The target was a SinR-like protein from Enterobacterales, possibly a single domain of it. Its binding site was a mostly helical surface with adjoining loops, rich in charged side chains. The binder was a 119-residue nanobody, numbered sequentially along the chain and not by an antibody scheme. All structures and outcomes here came from computation, and none was measured in an experiment.

Target sequence: MARYIITYDLVNRKDYGPLIERIKKYRKWAHPLESVWIVMTDDSATKIRDDLKNCLDNDDKVLVMKTTQGASWSGLNNNVSEWIKNNPAS

Starting nanobody: QVQLVESGGGLVQAGGSLRLSCAASGSTISDRGNGWYRQAPGKQRELVATIFSDGYTYYADSVKGRFTISRDNAKNTVYLQMNSLKPEDTAVYYCRHLESNGWDSVDYWGQGTQVTVSS

Structure prediction before any mutation:
Amino acid sequence: MARYIITYDLVNRKDYGPLIERIKKYRKWAHPLESVWIVMTDDSATKIRDDLKNCLDNDDKVLVMKTTQGASWSGLNNNVSEWIKNNPAS
Amino acid sequence: QVQLVESGGGLVQAGGSLRLSCAASGSTISDRGNGWYRQAPGKQRELVATIFSDGYTYYADSVKGRFTISRDNAKNTVYLQMNSLKPEDTAVYYCRHLESNGWDSVDYWGQGTQVTVSS
């Protein structure tokens, strides 16, 4: 199981619902920043990207990147901070 | 080479039904997600329905309960069953298939099929 950052730019779209719904189907997720999610999954980065693109259009942008162990942050709420500490990259 | 061929559009009275088909060649649709989008004159293209590789489906609020997306993996074809059609459903409907090359993705779109719902 690997840890991924998901980030996106949605252009001219105001309905984030399908994207958020699909991200939350991962059993382990956190939402540290408005357009940034962290998930733990056995799926590949390619599979995650393709699943999310099914909710998007050509002018929307998405990036999925596997993380290493190192992480540092400022200004996150406590439950997100604890989630990141408790879900290390393997 | 991936090609998508849409069919099933046409003119229909309000309250009627149509079934759109999108036959794919050059790629296996079950390995990826597939979707239907529509564009009415003067409006942005919008997502109508999508079916994911795991079979999960999503519908726009404007079509929930009236439209059903499905696929037949043996025929490599995606369908959109449209019931209780309304004049506001009038649009060109496009099917979309996503291919992956590992680093990036390539979108394939059908030519579009016109659906016109008369009152």

In the starting model, the binder's CDR2 lay against target residues Pro18 to Lys25 and reached across to Asn54 and Cys55. CDR3 ran along the target from Thr46 to Leu56, with framework residues meeting the loop that follows.

## Variant 1: positions 52 and 54

For this binder, tyrosine in place of Phe52 with glutamate in place of Asp54, both in CDR2, was predicted to hinder binding severely. Phe52 had rested against the target's Arg22, Asp51, Asn54 and Cys55, while Asp54 formed a salt bridge with its Arg22. The variant could not be placed reliably, so its contacts offered no explanation, and the starting design stayed.

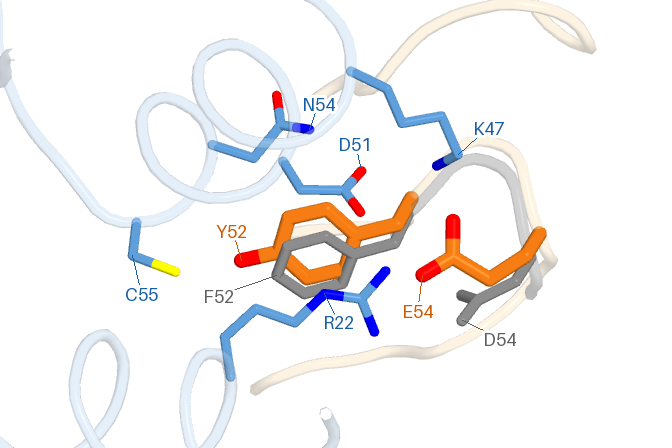
Tyrosine in place of Phe52 and glutamate in place of Asp54, overlaid on the earlier pose near target Arg22, Asp51 and Asn54, with old side chains gray, new ones orange and target residues blue. These views use one predicted model apiece and draw its polar contacts as dashes; only those that persist from model to model count as bonds in the text.

## Variant 2: positions 50 and 58

Applied to the starting design, alanine in place of Thr50 and phenylalanine in place of Tyr58 were computed to be about binding-neutral. In CDR2, Ala50 gave up threonine's hydrogen bond to the backbone of target Asn54, but the binder's Asn34 and Ile51 backbones bonded to that residue, perhaps compensating. Phe58 still lay against target Pro18 and also touched Glu21. Neither mutation was kept.

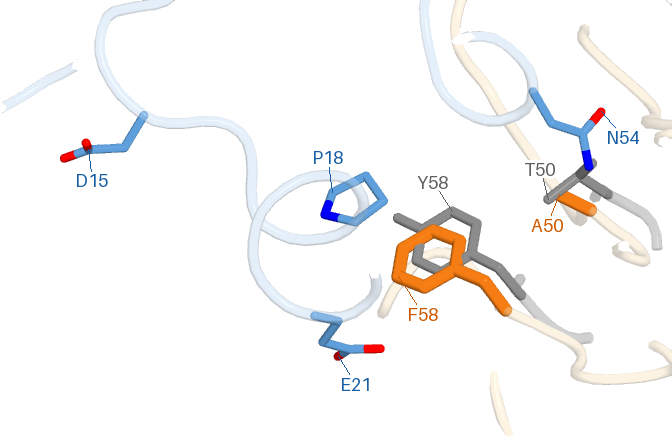
Alanine in place of Thr50 and phenylalanine in place of Tyr58, with target Pro18, Glu21 and Asn54.

## Variant 3: positions 50 and 107

With isoleucine in place of Thr50 and phenylalanine in place of Asp107, predicted binding was tighter than at the start. Ile50 traded a hydrogen bond for packing against target Asn54 and Cys55. In CDR3, Phe107 exchanged a salt bridge with target Lys53 for packing along Lys53, Leu56, Asp57 and Asn58. Nonpolar coverage apparently outweighed these lost bonds and the lost framework contacts of the binder's Tyr37, Arg45 and Leu47, though each mutation's share was unknown. Both were carried forward.

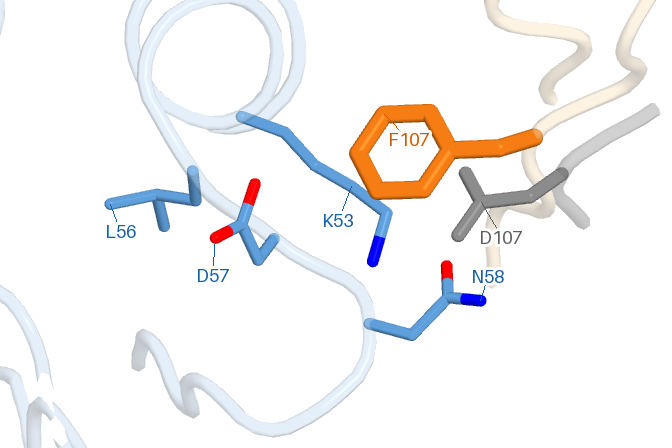
Phenylalanine in place of Asp107, with target Lys53, Leu56, Asp57 and Asn58.

## Variant 4: positions 100 and 107

Tyrosine in place of Ser100 with asparagine in place of Phe107 was a large predicted loss for binding against the best design so far. In CDR3, Ser100 had hydrogen-bonded to target Arg49 and Asp50, whereas tyrosine merely leaned on Asp50. Asn107 offered a hydrogen bond to target Asn58 where the ring had covered a broad patch. Either exchange could have been costly, and both were dropped.

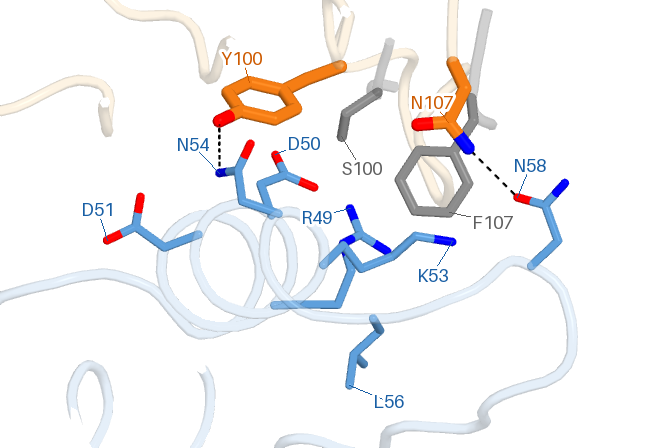
Tyrosine in place of Ser100 and asparagine in place of Phe107, with target Arg49, Asp50, Lys53 and Asn58.

## Variant 5: positions 104 and 107

Tryptophan in place of Asp104 with glutamine in place of Phe107 seemed to diminish predicted affinity sharply and was set aside. In CDR3, Asp104 had only grazed target Arg49, while Phe107 covered Lys53 and the loop beyond. No dependable pose emerged. Losing the ring was a plausible cause, as in variant 4, but the bulky tryptophan could not be excluded.

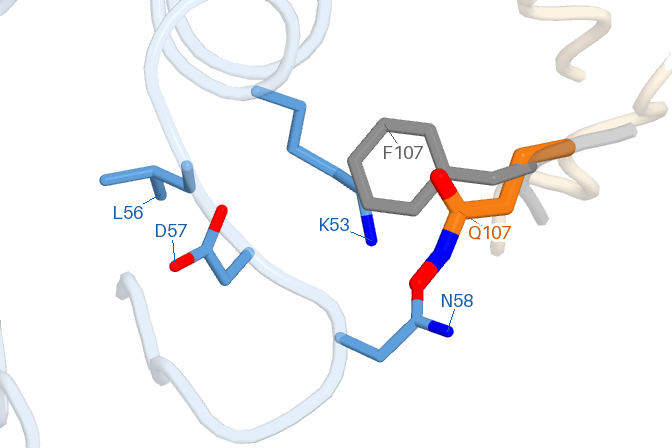
Glutamine in place of Phe107, with target Lys53, Leu56, Asp57 and Asn58.

## Variant 6: positions 32 and 105

For this binder, glycine in place of Arg32 with alanine in place of Ser105 was predicted to help binding. Position 32 in CDR1 lost its salt bridge to target Asp50 and gained a backbone hydrogen bond to Asn54, possibly because glycine let the loop approach differently. Ala105 in CDR3 extended serine's packing on target Lys53 to Arg49, as suits a methyl group beside long aliphatic stems.

The binder's Asp54 also gained a salt bridge to target Lys47, while nearing the like-charged Asp51, and its Tyr56 lost a hydrogen bond to target Glu21. Both mutations joined the best design so far.

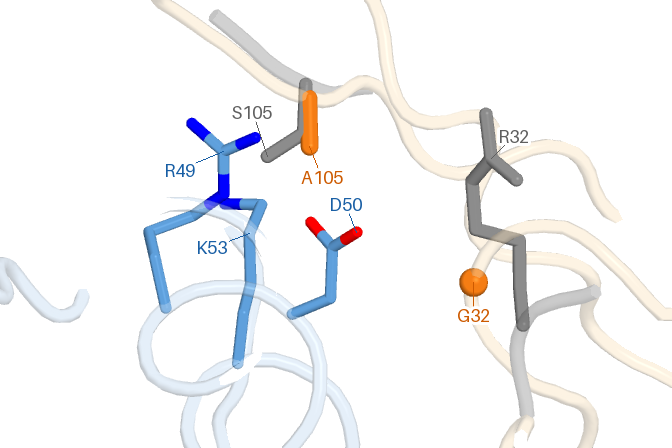
Glycine in place of Arg32 and alanine in place of Ser105, with target Arg49, Asp50 and Lys53.

## Variant 7: position 101

Applied to the best design so far, leucine in place of Asn101 favored binding in the prediction and was kept. Neither side chain at this CDR3 position touched the target consistently. Elsewhere, the binder's Tyr56 regained its bond to target Glu21, its Ser100 lost one to Arg49, and its Asp54 stopped packing on Lys47. These shifts did not explain the gain, which may have come through the loop's shape.

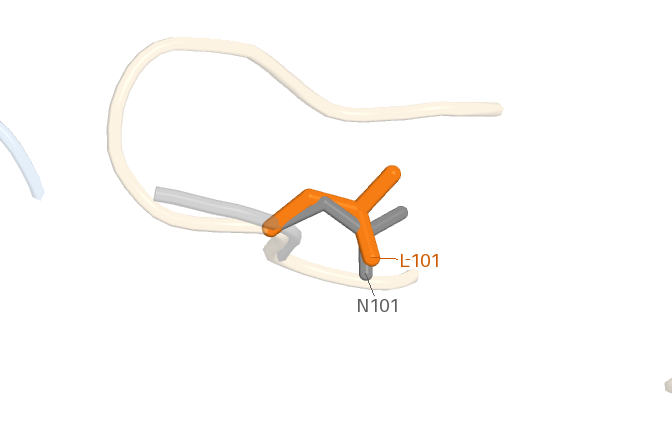
Leucine in place of Asn101, with no target residue close enough to be drawn.

## Variant 8: positions 32 and 98

With phenylalanine in place of both Gly32 and Leu98, predicted binding was far looser than for the best design so far. Phe32 lost the backbone bond to target Asn54 and only brushed Asp50, although the binder's Gly33 took up a bond to Asn54. Phe98 in CDR3 met the same target residues as leucine: Asp50, Lys53 and Asn54. The added bulk may have shifted the fit, since the binder's Ile50 left target Cys55 and its Asp54 lost the bridge to Lys47. The pair was discarded.

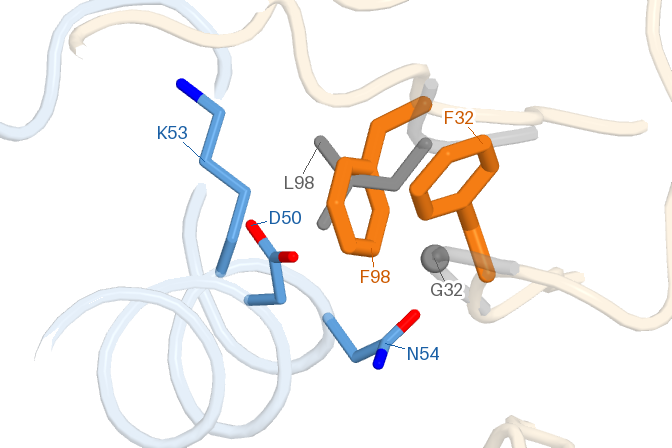
Phenylalanine in place of Gly32 and Leu98, with target Asp50, Lys53 and Asn54.

## Variant 9: positions 52 and 56

Tyrosine in place of Phe52 with phenylalanine in place of Tyr56 was a predicted loss for binding and was not kept. Tyr52 retained the same target neighbors, and its hydroxyl found no hydrogen bond there. Phe56, also in CDR2, stayed against target Lys25 but could no longer bond to Glu21. An unpaired hydroxyl at one position or a missing one at the other could have accounted for the decline.

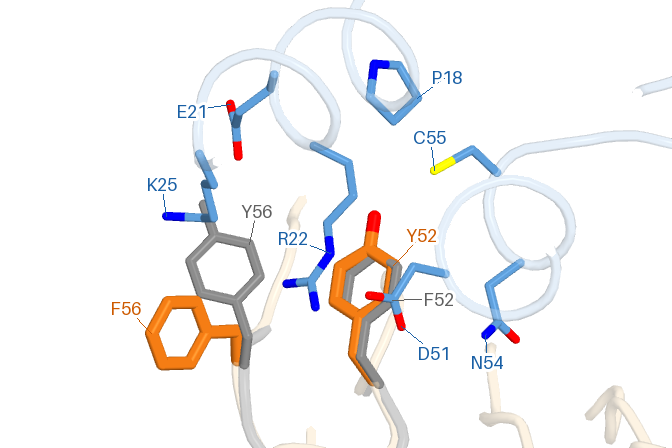
Tyrosine in place of Phe52 and phenylalanine in place of Tyr56, with target Glu21, Arg22, Lys25 and Asn54.

## Variant 10: positions 34 and 52

Aspartate in place of Asn34 with tyrosine in place of Phe52 seemed to diminish computed affinity greatly, so the best design so far stood. Position 34 in CDR1 only skimmed target Asn54 before and after, and Tyr52 kept phenylalanine's neighbors. The binder's Asp54 lost its bridge to target Lys47, but the contacts hardly explained so large a drop. Every variant carrying Tyr52 had now fared worse, though always with a second mutation.

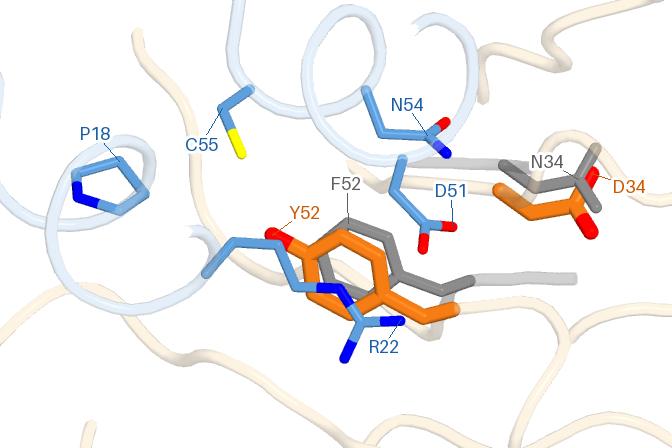
Aspartate in place of Asn34 and tyrosine in place of Phe52, with target Arg22, Asp51, Asn54 and Cys55.

## Variant 11: positions 52 and 98

For this binder, glycine in place of Phe52 with threonine in place of Leu98 was expected to hinder binding severely. Glycine vacated the ring's patch, leaving only faint contact with target Asn54. Thr98 added a hydrogen bond to Asn54 but no longer covered target Asp50. New polar bonds apparently could not replace the lost packing, and neither mutation was retained.

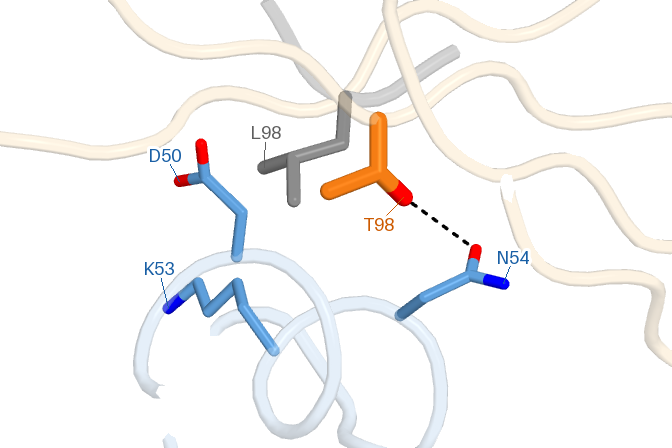
Threonine in place of Leu98, with target Asp50, Lys53 and Asn54.

## Variant 12: position 52

Applied to the best design so far, valine in place of Phe52 disfavored binding in the model and was dropped. Valine reached target Asp51 and Asn54 but not Arg22 or Cys55, and the binder's Ile50 came away from Asn54. This lone mutation suggested that being nonpolar was not enough here, and that the ring's reach mattered.

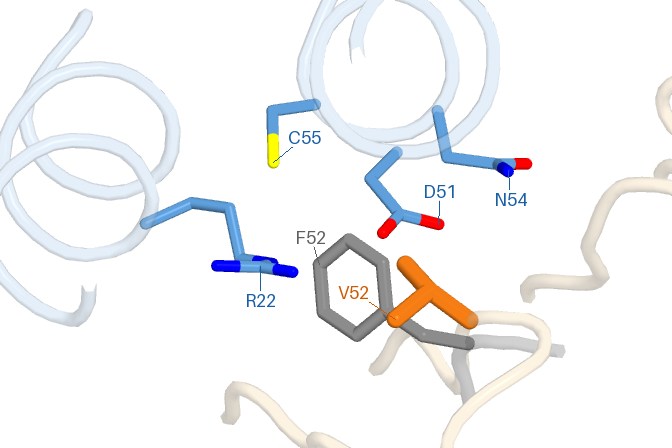
Valine in place of Phe52, with target Arg22, Asp51, Asn54 and Cys55.

## Variant 13: positions 33 and 58

With arginine in place of Gly33 and histidine in place of Tyr58, predicted binding was much looser, and both were rejected. Gly33 in CDR1 had lightly touched target Asn54, and Tyr58 had lain against Pro18 and Glu21. Arginine may have been too large for glycine's space, but without a trustworthy pose the cause remained open.

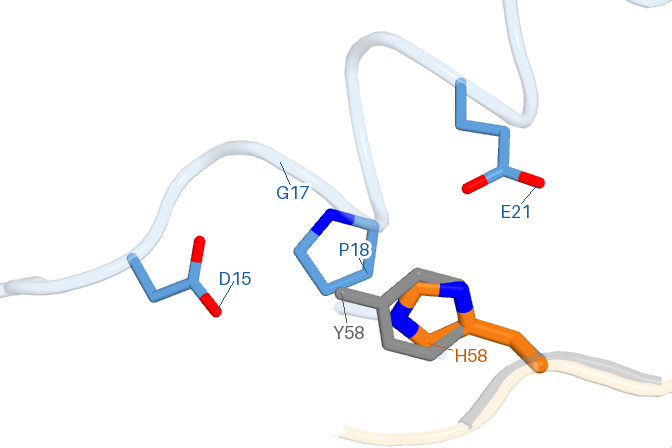
Histidine in place of Tyr58, overlaid on the earlier pose near target Pro18 and Glu21.

## Variant 14: positions 50 and 102

Valine in place of Ile50 with aspartate in place of Gly102 was a computed loss for binding and was not adopted. The shorter valine still met target Asn54 but fell short of Cys55. In CDR3, Asp102 formed no salt bridge with target Arg49 and lost glycine's backbone bond to it. The binder's Trp103 and Ala105 also let go of Arg49, and new bonds from its Ser100 and Leu101 apparently did not make up the deficit.

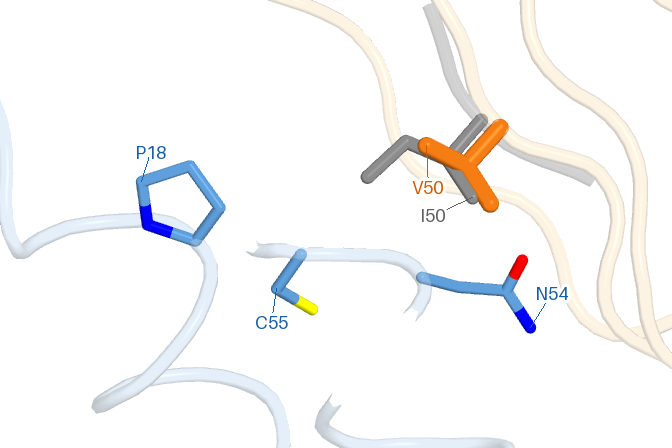
Valine in place of Ile50, with target Pro18, Asn54 and Cys55.

## Variant 15: positions 32 and 33

Valine in place of Gly32 with asparagine in place of Gly33 seemed to diminish modelled affinity, and the glycines stayed. Val32 lost the backbone bond to target Asn54 and had no lasting contact. Asn33 went well beyond glycine's light touch, bonding to the target's Asp50 backbone and Asp51 and resting on Asn54. It may have done so at its neighbors' expense, since the binder's Phe52 left target Asn54 and its Asp54 lost the bridge to Lys47.

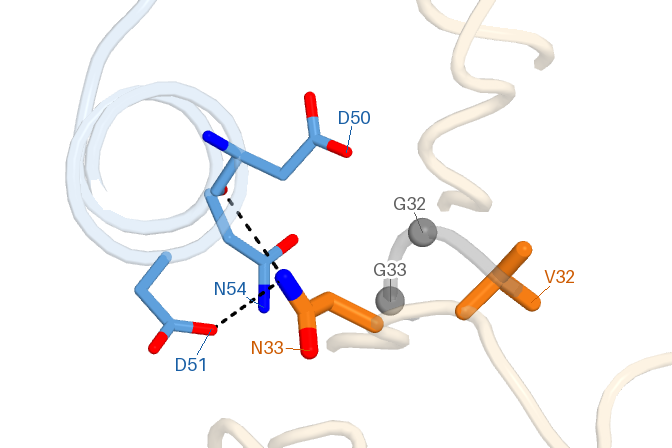
Valine in place of Gly32 and asparagine in place of Gly33, with target Asp50, Asp51 and Asn54.

## Variant 16: positions 100 and 105

For this binder, arginine in place of Ser100 with tryptophan in place of Ala105 was predicted to hinder binding greatly. Arg100 turned serine's hydrogen bond with target Asp50 into a salt bridge but put positive charge beside Arg49. Trp105 kept contact with target Lys53 and swapped Arg49 for Asp50, to which it also hydrogen-bonded, while the binder's Leu98 lost that residue. Repulsion and crowding were both plausible causes, and the pair was discarded.

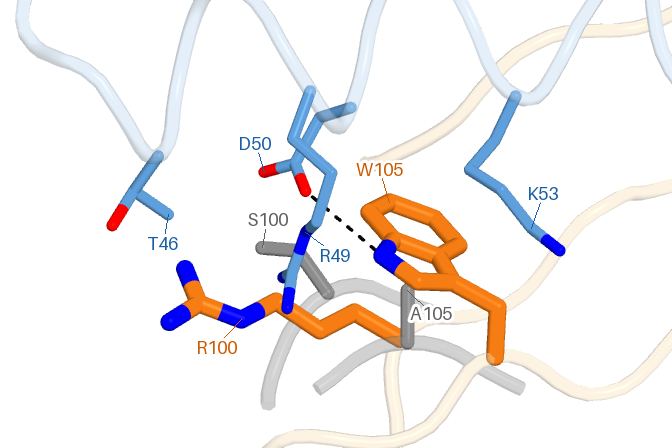
Arginine in place of Ser100 and tryptophan in place of Ala105, with target Arg49, Asp50 and Lys53.

## Variant 17: positions 56 and 58

Applied to the best design so far, threonine in place of both Tyr56 and Tyr58 was roughly binding-neutral in the prediction. Thr56 hydrogen-bonded to target Arg22, where tyrosine had bonded to Glu21 and lain against Lys25. Thr58 replaced packing on target Pro18 and Glu21 with a hydrogen bond to Glu21. Polar bonds seemed able to stand in for rings here, but the mutations were not carried forward.

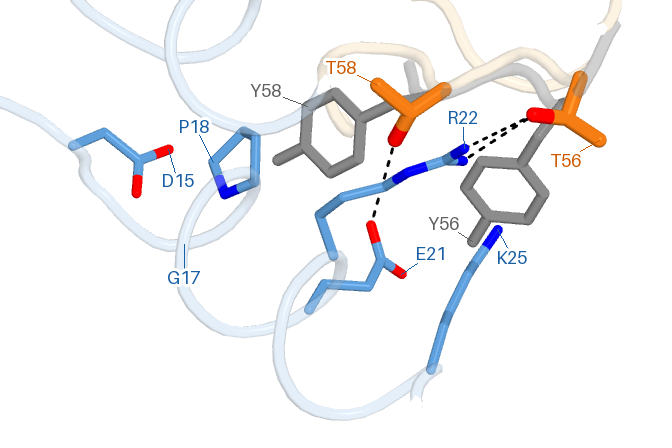
Threonine in place of Tyr56 and Tyr58, with target Pro18, Glu21, Arg22 and Lys25.

## The final design

The overall best was variant 7, which carried Gly32, Ile50, Leu101, Ala105 and Phe107. It was predicted to bind far better than the starting nanobody, with a confidently modelled interface.

Final sequence: QVQLVESGGGLVQAGGSLRLSCAASGSTISDGGNGWYRQAPGKQRELVAIIFSDGYTYYADSVKGRFTISRDNAKNTVYLQMNSLKPEDTAVYYCRHLESLGWDAVFYWGQGTQVTVSS

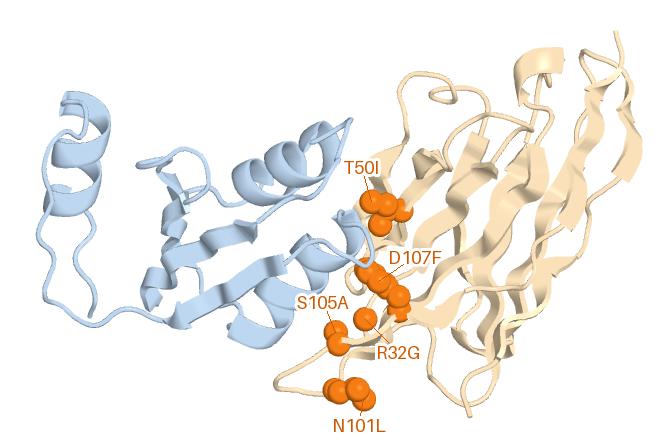
The whole final complex, with the target pale blue, the binder pale orange and side chains that differ from the start as orange spheres.

## What this target wanted

The predictions favored nonpolar packing around target Lys53, Asn54 and Cys55, despite the site's many charges. On the binder, that meant phenylalanine at 52, the best-supported preference, with isoleucine at 50, leucine at 98 and phenylalanine at 107. They also favored small residues near the target helix: glycine at 32 and 33, serine at 100 for target Asp50, and glycine at 102 and alanine at 105 where CDR3 held target Arg49, largely through its backbone. Leucine at 101 helped without steady contact. The binder's Asp54 bridged target Arg22 and Lys47, while positions 56 and 58 tolerated a pair of threonines.

Most mutations came in pairs, so individual preferences remained inferences. With that caveat, the predictions favored avoiding smaller residues or tyrosine at binder position 52, polar amides at 107, larger side chains at the small positions, and positive charge beside target Arg49. Extra hydrogen bonds or salt bridges were no guarantee of tighter predicted binding when packing was lost with them.